Changing an antibody against an ArnR1-like protein

The target is an ArnR1-like winged helix-turn-helix domain-containing protein from Nitrosotenuis.

Target sequence: MKTLSHIVKTLVDKGPECKTCLARDTNLNYARLAKHIVWLEKKGLVESKIESSKINIVLTKDGKEFASIISDIS

Starting antibody Fv, with heavy (HC) and light (LC) chains each numbered sequentially: VH: QVQLLQSGAELVRPGASVTLSCKASGYIFIIYEIHWVKQTPVRGLDWIGAFFPFTGWKASNQKVKGRAILTADKSSSTAYMELRSLTSEDSAVYYCTREDDLIELYVWGTGTTVTVSS VL: DVLMTQTPLSLPVSLGGQASISCRSSQSLLYSAGNDFLEWYLQKPGQSPKLLIYKASNRASGVPDRFSGSGSGTDFTLKISRVETEDLGVYYCFQSLHDPETFGGGTKLEIK

Computed backbone of the complex, before any changes:
């Protein structure tokens, strides 16, 4: 849960951003981050949106609610 | 401490259904996936499926698709697996597990023995 | 389904000796460099399984360093040095990359 919590809280704080930026902002290995993003997408907590030739990771409505619950963890 | 306490042994007849429970404690139930695993002496361990209480997302092994119904009660922090149309091949020990950080079988429950006999 | 083949099925070993267990998968478990989705579990007699190793080589919390995992892709090994009586039980490999997730057939570690 610590890694998923860190990713989701970073998306709350920074807003939508690409996987490379998110890896930097979470201090995660890109490959480890990518696997967690696949999990989050599969569960409906994040989605990919194309903006200005970039693919940004964005919290869904469920993802924002998830983030509010875990904000008191850690 | 994270704990998954499973219901007691079940003795059931072929063709019947059984519902197994998995009561979680020591963590926020709805934000973690629960998985189910079957164990027999002959086949060893077999993954059955998963349920995510937060969104209701679920997946199941094709071998049990349609017979295994995965649910949860958020208010009691309890996951359930209903097995329908039981045969002797369903006699097994069934475990629930909680994932953490992409380790699907991180915490294991206490197990429930199901015996299907005439 | 990804077939997970463990060898040997039964492994007698002397106390203080070394054990080596093989797990081979029918498909690559490598997601990315350094990220094989292969785990090892130990089920001691009368207990639920417990995680030993994740991502092929990382020891779970509380697992002694005499347990080591290695390998990548389709071939993986669990090594146990200085075997103790508490190490007895059945060892399972497990892959979580391909749907459905699948286990190996198990290896029973016994003291001879």
């Amino acid at each position: 849960m610590k890694t998923l919590s860190h990713i989701v809280k970073t998306l709350v704080d920074k807003g939508p951003e690409c996987k490379t930026c998110l890896a930097r902002d979470t201090n995660l290995n890109y490959a480890r981050l990518a696997k967690h993003i696949v999990w989050l997408e599969k569960k409906g907590l994040v989605e990919s949106k194309i903006e200005s030739s970039k693919i940004n990771i964005v919290l869904t409505k469920d993802g924002k609610e998830f983030a509010s619950i875990i904000s008191d963890i850690s | 401490q994270v704990q998954l306490l499973q219901s007691g042994a079940e003795l059931v007849r072929p063709g019947a259904s059984v519902t197994l429970s998995c009561k979680a404690s020591g963590y926020i139930f709805i934000i973690y996936e629960i998985h189910w695993v079957k164990q027999t002496p002959v086949r060893g361990l077999d993954w059955i499926g998963a349920f995510f209480p937060f969104t209701g997302w679920k997946a199941s092994n094709q071998k049990v698709k349609g017979r295994a119904i995965l649910t949860a009660d958020k208010s009691s922090s309890t996951a359930y697996m209903e097995l329908r149309s039981l045969t002797s091949e369903d006699s097994a020990v069934y475990y629930c597990t909680r994932e953490d950080d992409l380790i699907e079988l991180y915490v294991w429950g206490t197990g429930t023995t199901v015996t299907v006999s005439s | 389904d990804v077939l997970m083949t463990q060898t040997p099925l039964s492994l007698p070993v002397s106390l203080g000796g070394q054990a080596s267990i093989s797990c081979r998968s029918s498909q690559s478990l490598l997601y990315s460099a350094g990220n094989d989705f292969l785990e090892w579990y130990l089920q001691k007699p009368g207990q639920s399984p417990k995680l030993l190793i994740y991502k092929a080589s990382n020891r779970a919390s509380g697992v002694p360093d005499r347990f080591s995992g290695s390998g990548s892709g389709t071939d993986f090994t669990l090594k146990i040095s200085r075997v103790e009586t508490e190490d007895l039980g059945v060892y399972y490999c497990f892959q979580s990359l391909h749907d459905p997730e699948t286990f190996g057939g198990g290896t029973k570690l016994e003291i001879k």

All structures and outcomes here are computed, and none has been checked by experiment.

What happens when HC Phe54 changes to Met? The mutant ranks about the same as the starting design, which remains the current lead. Phe lies against target Leu45, Asp62, Glu65, Phe66 and Ile69, while Met reaches only Glu65 and Phe66. LC Asp99 also loses its salt bridge to target Lys42, but HC Ile28, Ile30 and Ile31 gain contact with target Ile69, which may compensate.

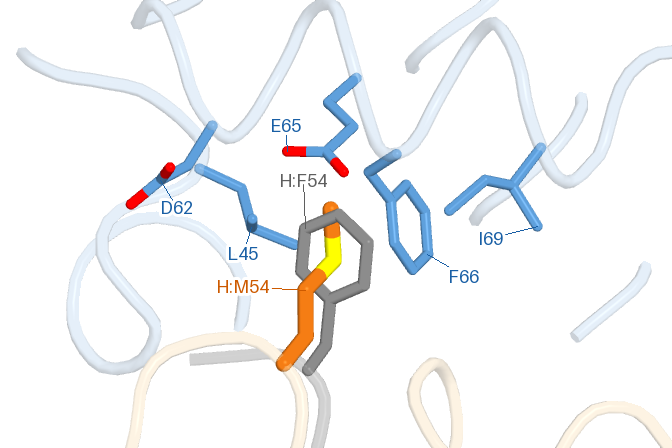
HC Phe54 to Met near target Leu45, Asp62, Glu65, Phe66 and Ile69, with the old side chain gray, the new one orange and target residues blue. Here and below, any dashes link polar atoms that lie close in one sampled model; the text follows the consensus of the predictions, so the two can differ.

How about HC Asp100 to Glu together with LC Tyr31 to Phe? The ranking hardly moves, so neither is kept. The longer Glu loses Asp's hydrogen bond to the backbone of target Met1. Phe keeps the contact with target Lys35 and adds Ala34, so a loss and a gain could be cancelling.

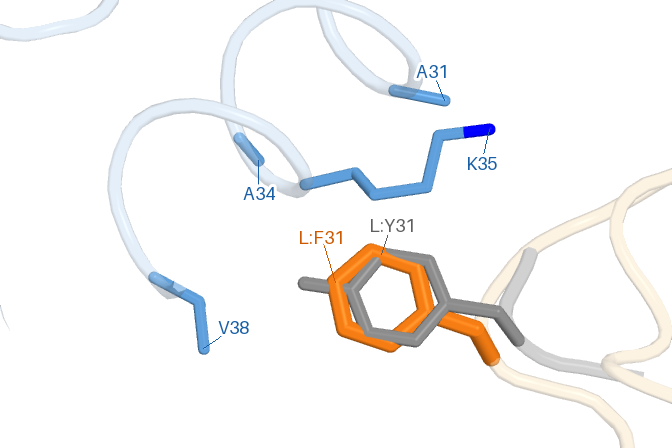
LC Tyr31 to Phe beside target Ala31, Ala34, Lys35 and Val38.

What do LC Ser32 to Thr and LC Phe37 to Leu do as a pair? Predicted affinity is far lower. In the current lead, Ser32 grazes target Ala31 and Phe37 rests against target Lys35. The mutant cannot be placed reliably, and the two effects cannot be separated.

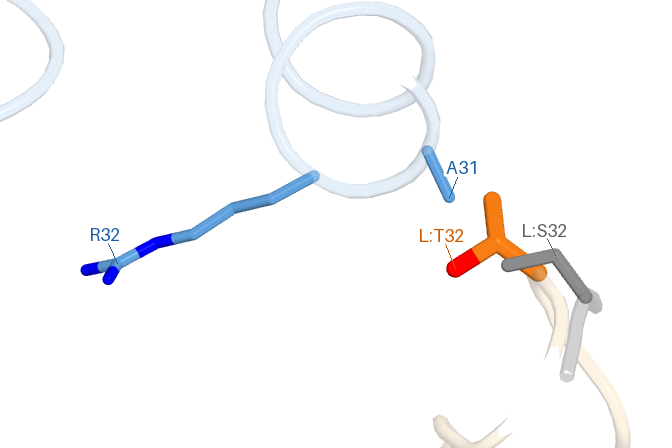
LC Ser32 to Thr, laid onto the earlier design's pose, near target Ala31 and Arg32.

And HC Leu102 to Ala? This is a poorer predicted binder. Leu reaches from the third HC loop to target Lys35, His36 and Trp39. A methyl group probably covers too little of that helix, though the mutant's position is too uncertain to show it.

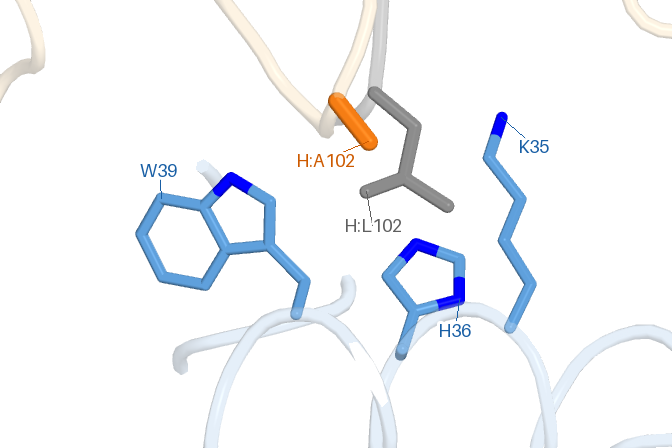
HC Leu102 to Ala beside target Lys35, His36 and Trp39.

How does HC Phe54 to Val fare? It ranks far worse, and no dependable binding arrangement emerges. Val is hydrophobic like Phe and the tolerated Met, but short and branched near the backbone. The patch around target Phe66 seems to call for more reach.

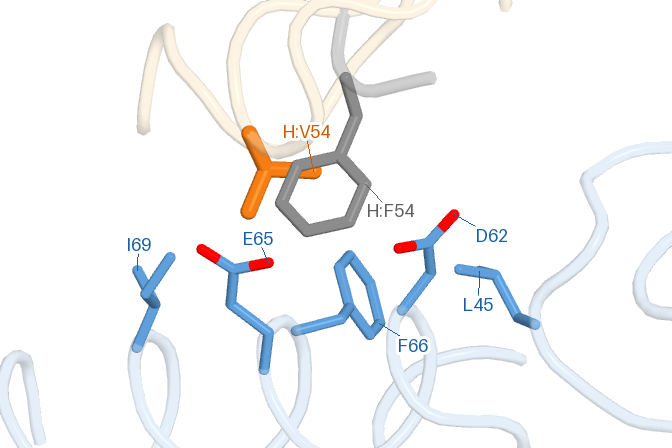
HC Phe54 to Val near target Leu45, Asp62, Glu65, Phe66 and Ile69.

What comes of LC Tyr31 to Gln? The mutant ranks lower, with its placement unresolved. Tyr lies along target Lys35, as Phe does in the earlier pair. A flat ring plausibly suits lysine's hydrocarbon stem better than a flexible amide does.

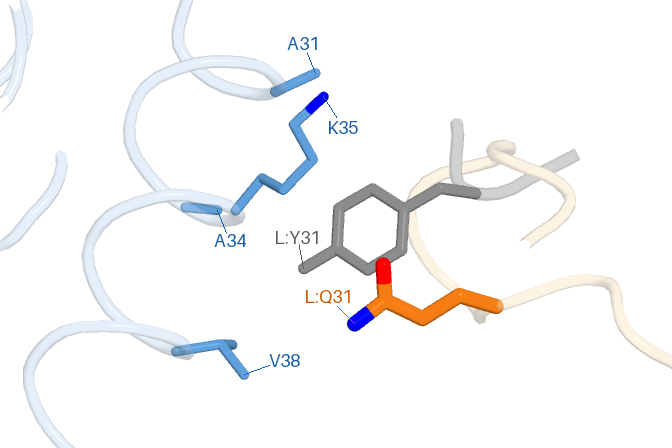
LC Tyr31 to Gln beside target Ala31, Ala34, Lys35 and Val38.

What about HC Phe52 to Tyr? Predicted affinity drops sharply, and the model settles on no clear complex. Phe sits among target Trp39, Lys43, Leu45 and Phe66. The added hydroxyl may lack room or a hydrogen-bond partner in this largely nonpolar spot.

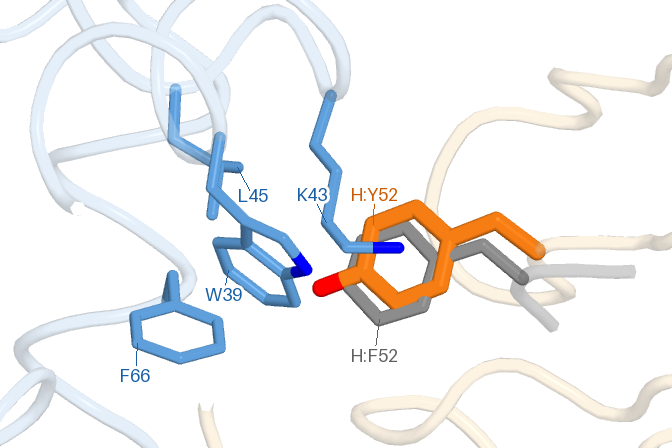
HC Phe52 to Tyr among target Trp39, Lys43, Leu45 and Phe66.

Where does HC Thr55 to Asn land? It ranks far higher and becomes the current lead. Thr simply rests against target Asp62, whereas Asn hydrogen-bonds to both Asp62 and the backbone of target Lys43. Its small amide appears well suited to bridging the two, anchoring the second HC loop.

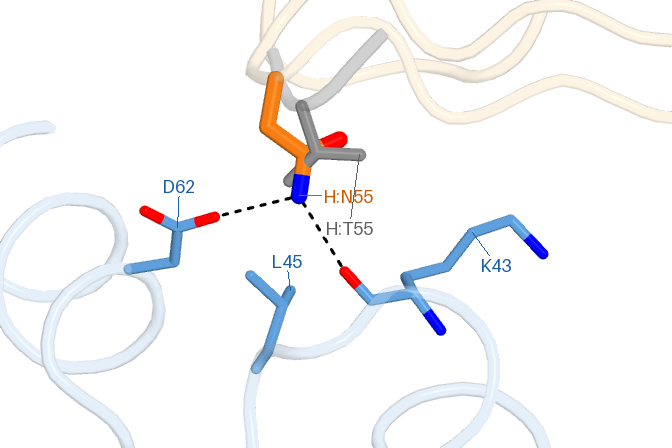
HC Thr55 to Asn near target Lys43, Leu45 and Asp62.

What follows from HC Ile28 to Met plus LC Asp99 to Phe? The pair makes a much poorer predicted binder than the current lead. Met keeps Ile's contact with target Ile73 and adds Ile69. Phe gives up the salt bridge to target Lys42 without finding a stable partner, and HC Phe52 slips off target Leu45. The Phe54 to Met mutant loses that bridge at no net cost, so it may not be the whole explanation.

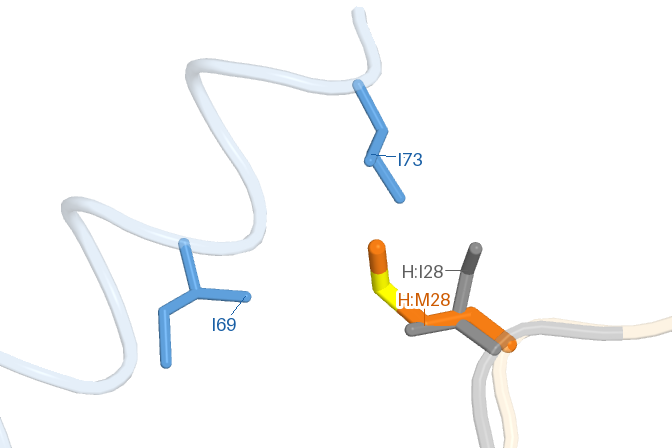
HC Ile28 to Met beside target Ile69 and Ile73.

How does HC Asn55 to His compare? It ranks worse. His keeps the hydrogen bond to the backbone of target Lys43 and leans on that residue, but touches target Asp62 without hydrogen-bonding to it. HC Phe52 again loses target Leu45, suggesting that the bulkier ring also disturbs nearby packing.

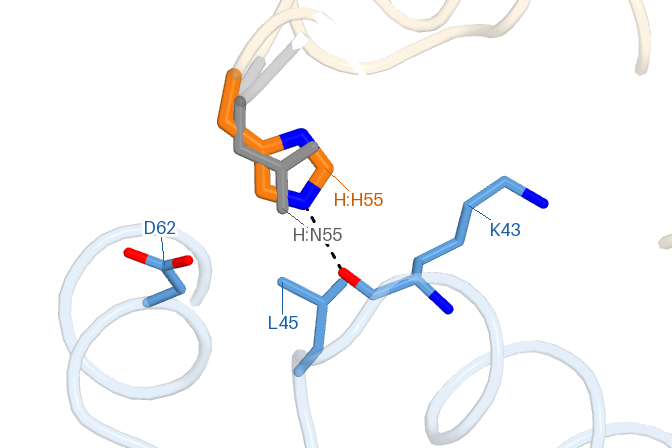
HC Asn55 to His near target Lys43, Leu45 and Asp62.

What does HC Leu102 to Glu do? Predicted affinity is about level, and Leu stays. Glu trades the packing against target Lys35, His36 and Trp39 for a salt bridge to target Arg32 and a hydrogen bond from its own backbone to Lys35. LC Tyr31 also picks up target Ala34. Charge pairing can apparently replace hydrophobic cover here, while Ala supplies little of either.

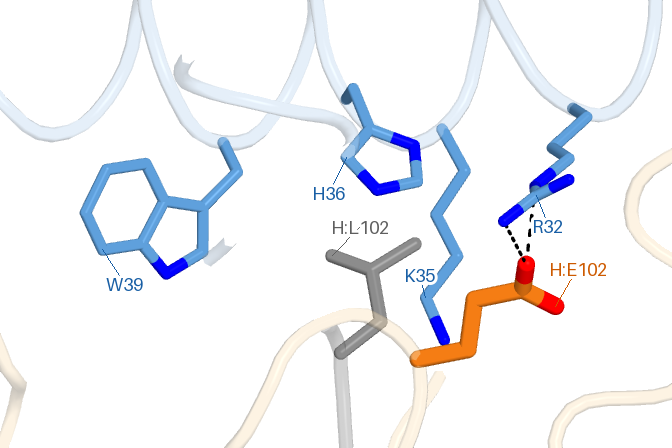
HC Leu102 to Glu near target Arg32, Lys35, His36 and Trp39.

What is the effect of HC Asp101 to Tyr? The mutant ranks far lower. Asp hydrogen-bonds to target Thr3, whereas Tyr settles against target Leu4, His36 and Trp39. HC Glu99 gains bonds to target Trp39 and Lys43, but HC Phe52 loses Trp39 and Leu45, and HC Trp57 loses its hydrogen bond to the target Lys42 backbone. The new contacts seem to come at the expense of the second HC loop's fit.

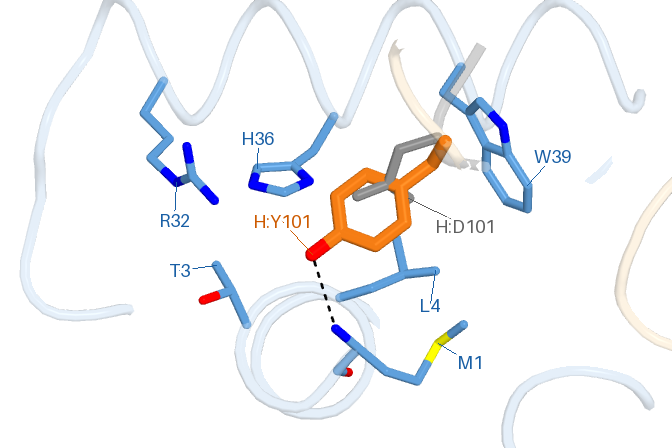
HC Asp101 to Tyr, with the old binder laid onto the new pose, near target Met1, Thr3, Leu4, Arg32, His36 and Trp39.

And LC Leu97 to Val? This is a better predicted binder and takes over as the current lead. Leu only brushes target Lys35 and Val has no lasting target contact, so the local contacts do not explain the gain. The effect may be indirect: HC Ile31 gains target Ile69, and HC Asp101 exchanges a hydrogen bond to target Thr3 for one to the Lys2 backbone and contact with Met1.

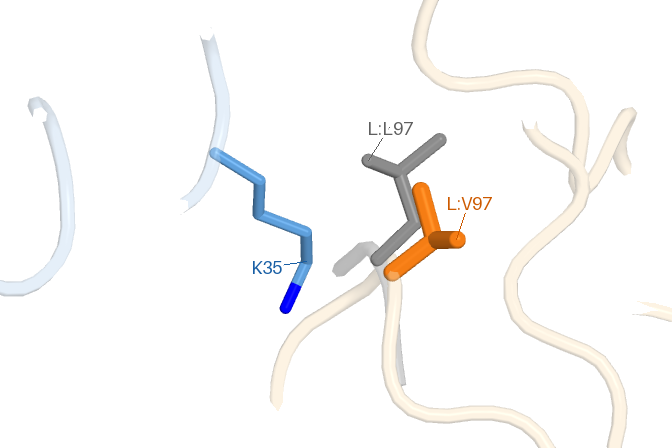
LC Leu97 to Val near target Lys35.

What happens with LC Ser32 to Leu and LC Asn35 to Asp? Together they rank higher, and both join the current lead. Ser and Asn each hydrogen-bond to the backbone of target Ala31. Those bonds go, but Leu keeps nonpolar contact with Ala31 and Asp forms a salt bridge with target Arg32. An acid makes sense here, since LC Lys55 puts another positive charge near that arginine, but neither change is tested alone.

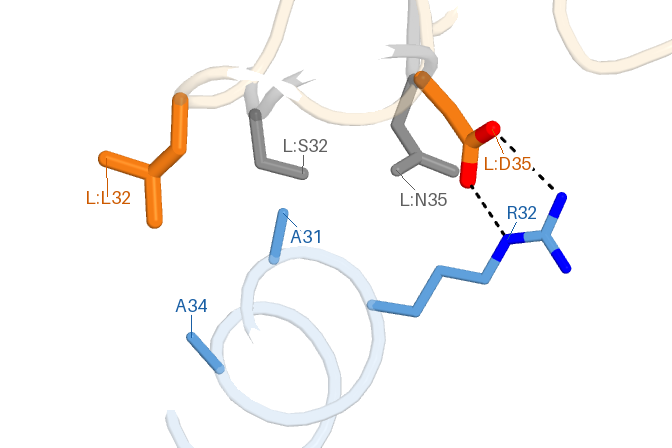
LC Ser32 to Leu and LC Asn35 to Asp beside target Ala31, Arg32 and Ala34.

How do HC Asp101 to Val and LC Asp99 to Tyr fare together? Predicted affinity is much lower. In the current lead, Asp101 hydrogen-bonds to the target backbone from Met1 through Leu4, which Val's side chain cannot do. Val moves against target Leu4, His36 and Trp39, the binder shifts, and HC Phe52 loses Trp39 and Leu45. At LC position 99, a faint contact with target Lys42 disappears. The resemblance to Asp101 to Tyr points toward the HC change, without isolating it.

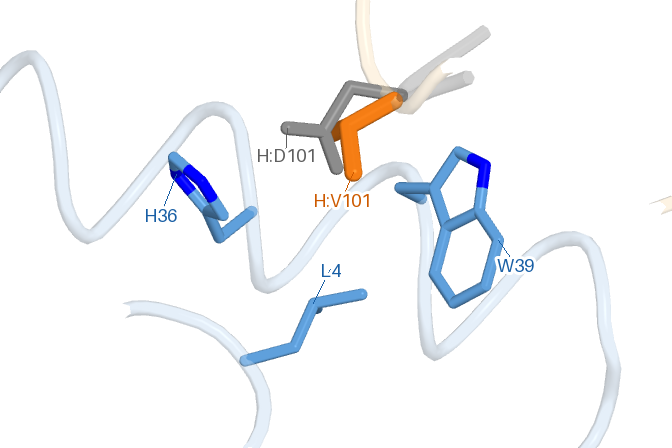
HC Asp101 to Val, with the old binder laid onto the new pose, near target Leu4, His36 and Trp39.

What about HC Phe52 to Tyr combined with HC Asp100 to Trp? This mutant ranks far worse. Tyr retains target Trp39 and Lys43 but loses Leu45 and Phe66, and Trp only skims target Met1, whose backbone Asp binds. HC Asp101 gains hydrogen bonds to target Thr3 and His36 while losing contacts with Met1 and Lys2. Tyr52 alone is very costly in the earlier design, so it could account for much of this drop.

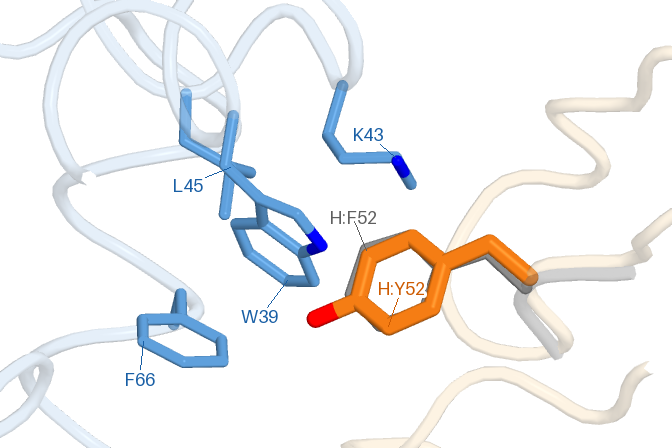
HC Phe52 to Tyr among target Trp39, Lys43, Leu45 and Phe66.

The best design overall carries HC Thr55 to Asn, LC Leu97 to Val, LC Ser32 to Leu and LC Asn35 to Asp. It ranks far higher than the start, and its interface is predicted with confidence.

Final sequence: VH: QVQLLQSGAELVRPGASVTLSCKASGYIFIIYEIHWVKQTPVRGLDWIGAFFPFNGWKASNQKVKGRAILTADKSSSTAYMELRSLTSEDSAVYYCTREDDLIELYVWGTGTTVTVSS VL: DVLMTQTPLSLPVSLGGQASISCRSSQSLLYLAGDDFLEWYLQKPGQSPKLLIYKASNRASGVPDRFSGSGSGTDFTLKISRVETEDLGVYYCFQSVHDPETFGGGTKLEIK

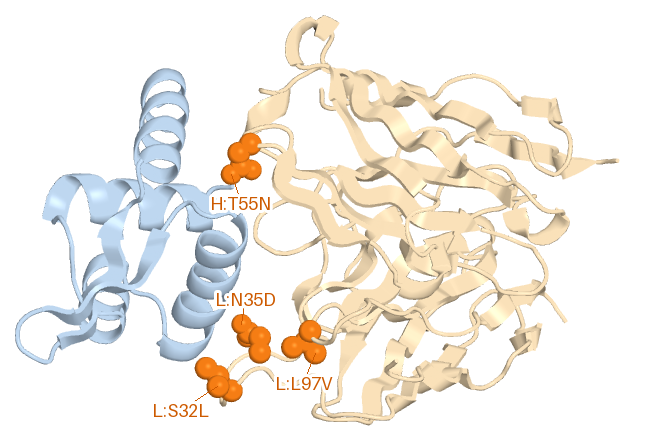
The whole final complex, with the target pale blue, the binder pale orange and side chains that differ from the start as orange spheres.

For this target, the predictions favor nonpolar cover of Trp39, Leu45, Phe66 and Ile69, supplied by Phe at HC position 52 and Phe or the long Met at 54. Beside them, Asn at HC position 55 bridges target Asp62 and the Lys43 backbone, while HC Glu33, never varied, pairs with Lys43's charge. The target's N-terminal backbone suits a small acid, above all HC Asp101.

Along the target helix from Ala31 to Trp39, the predictions favor a ring at LC position 31 against Lys35, Leu or Glu at HC position 102, and LC Leu32 together with an Asp35 facing Arg32. The smaller Val is preferred at LC position 97, just off the interface. They argue against a hydroxyl on HC Phe52, short side chains at HC positions 54 and 102, His in place of HC Asn55, Gln at LC position 31, and hydrophobic replacements for HC Asp101, even when these bring new contacts.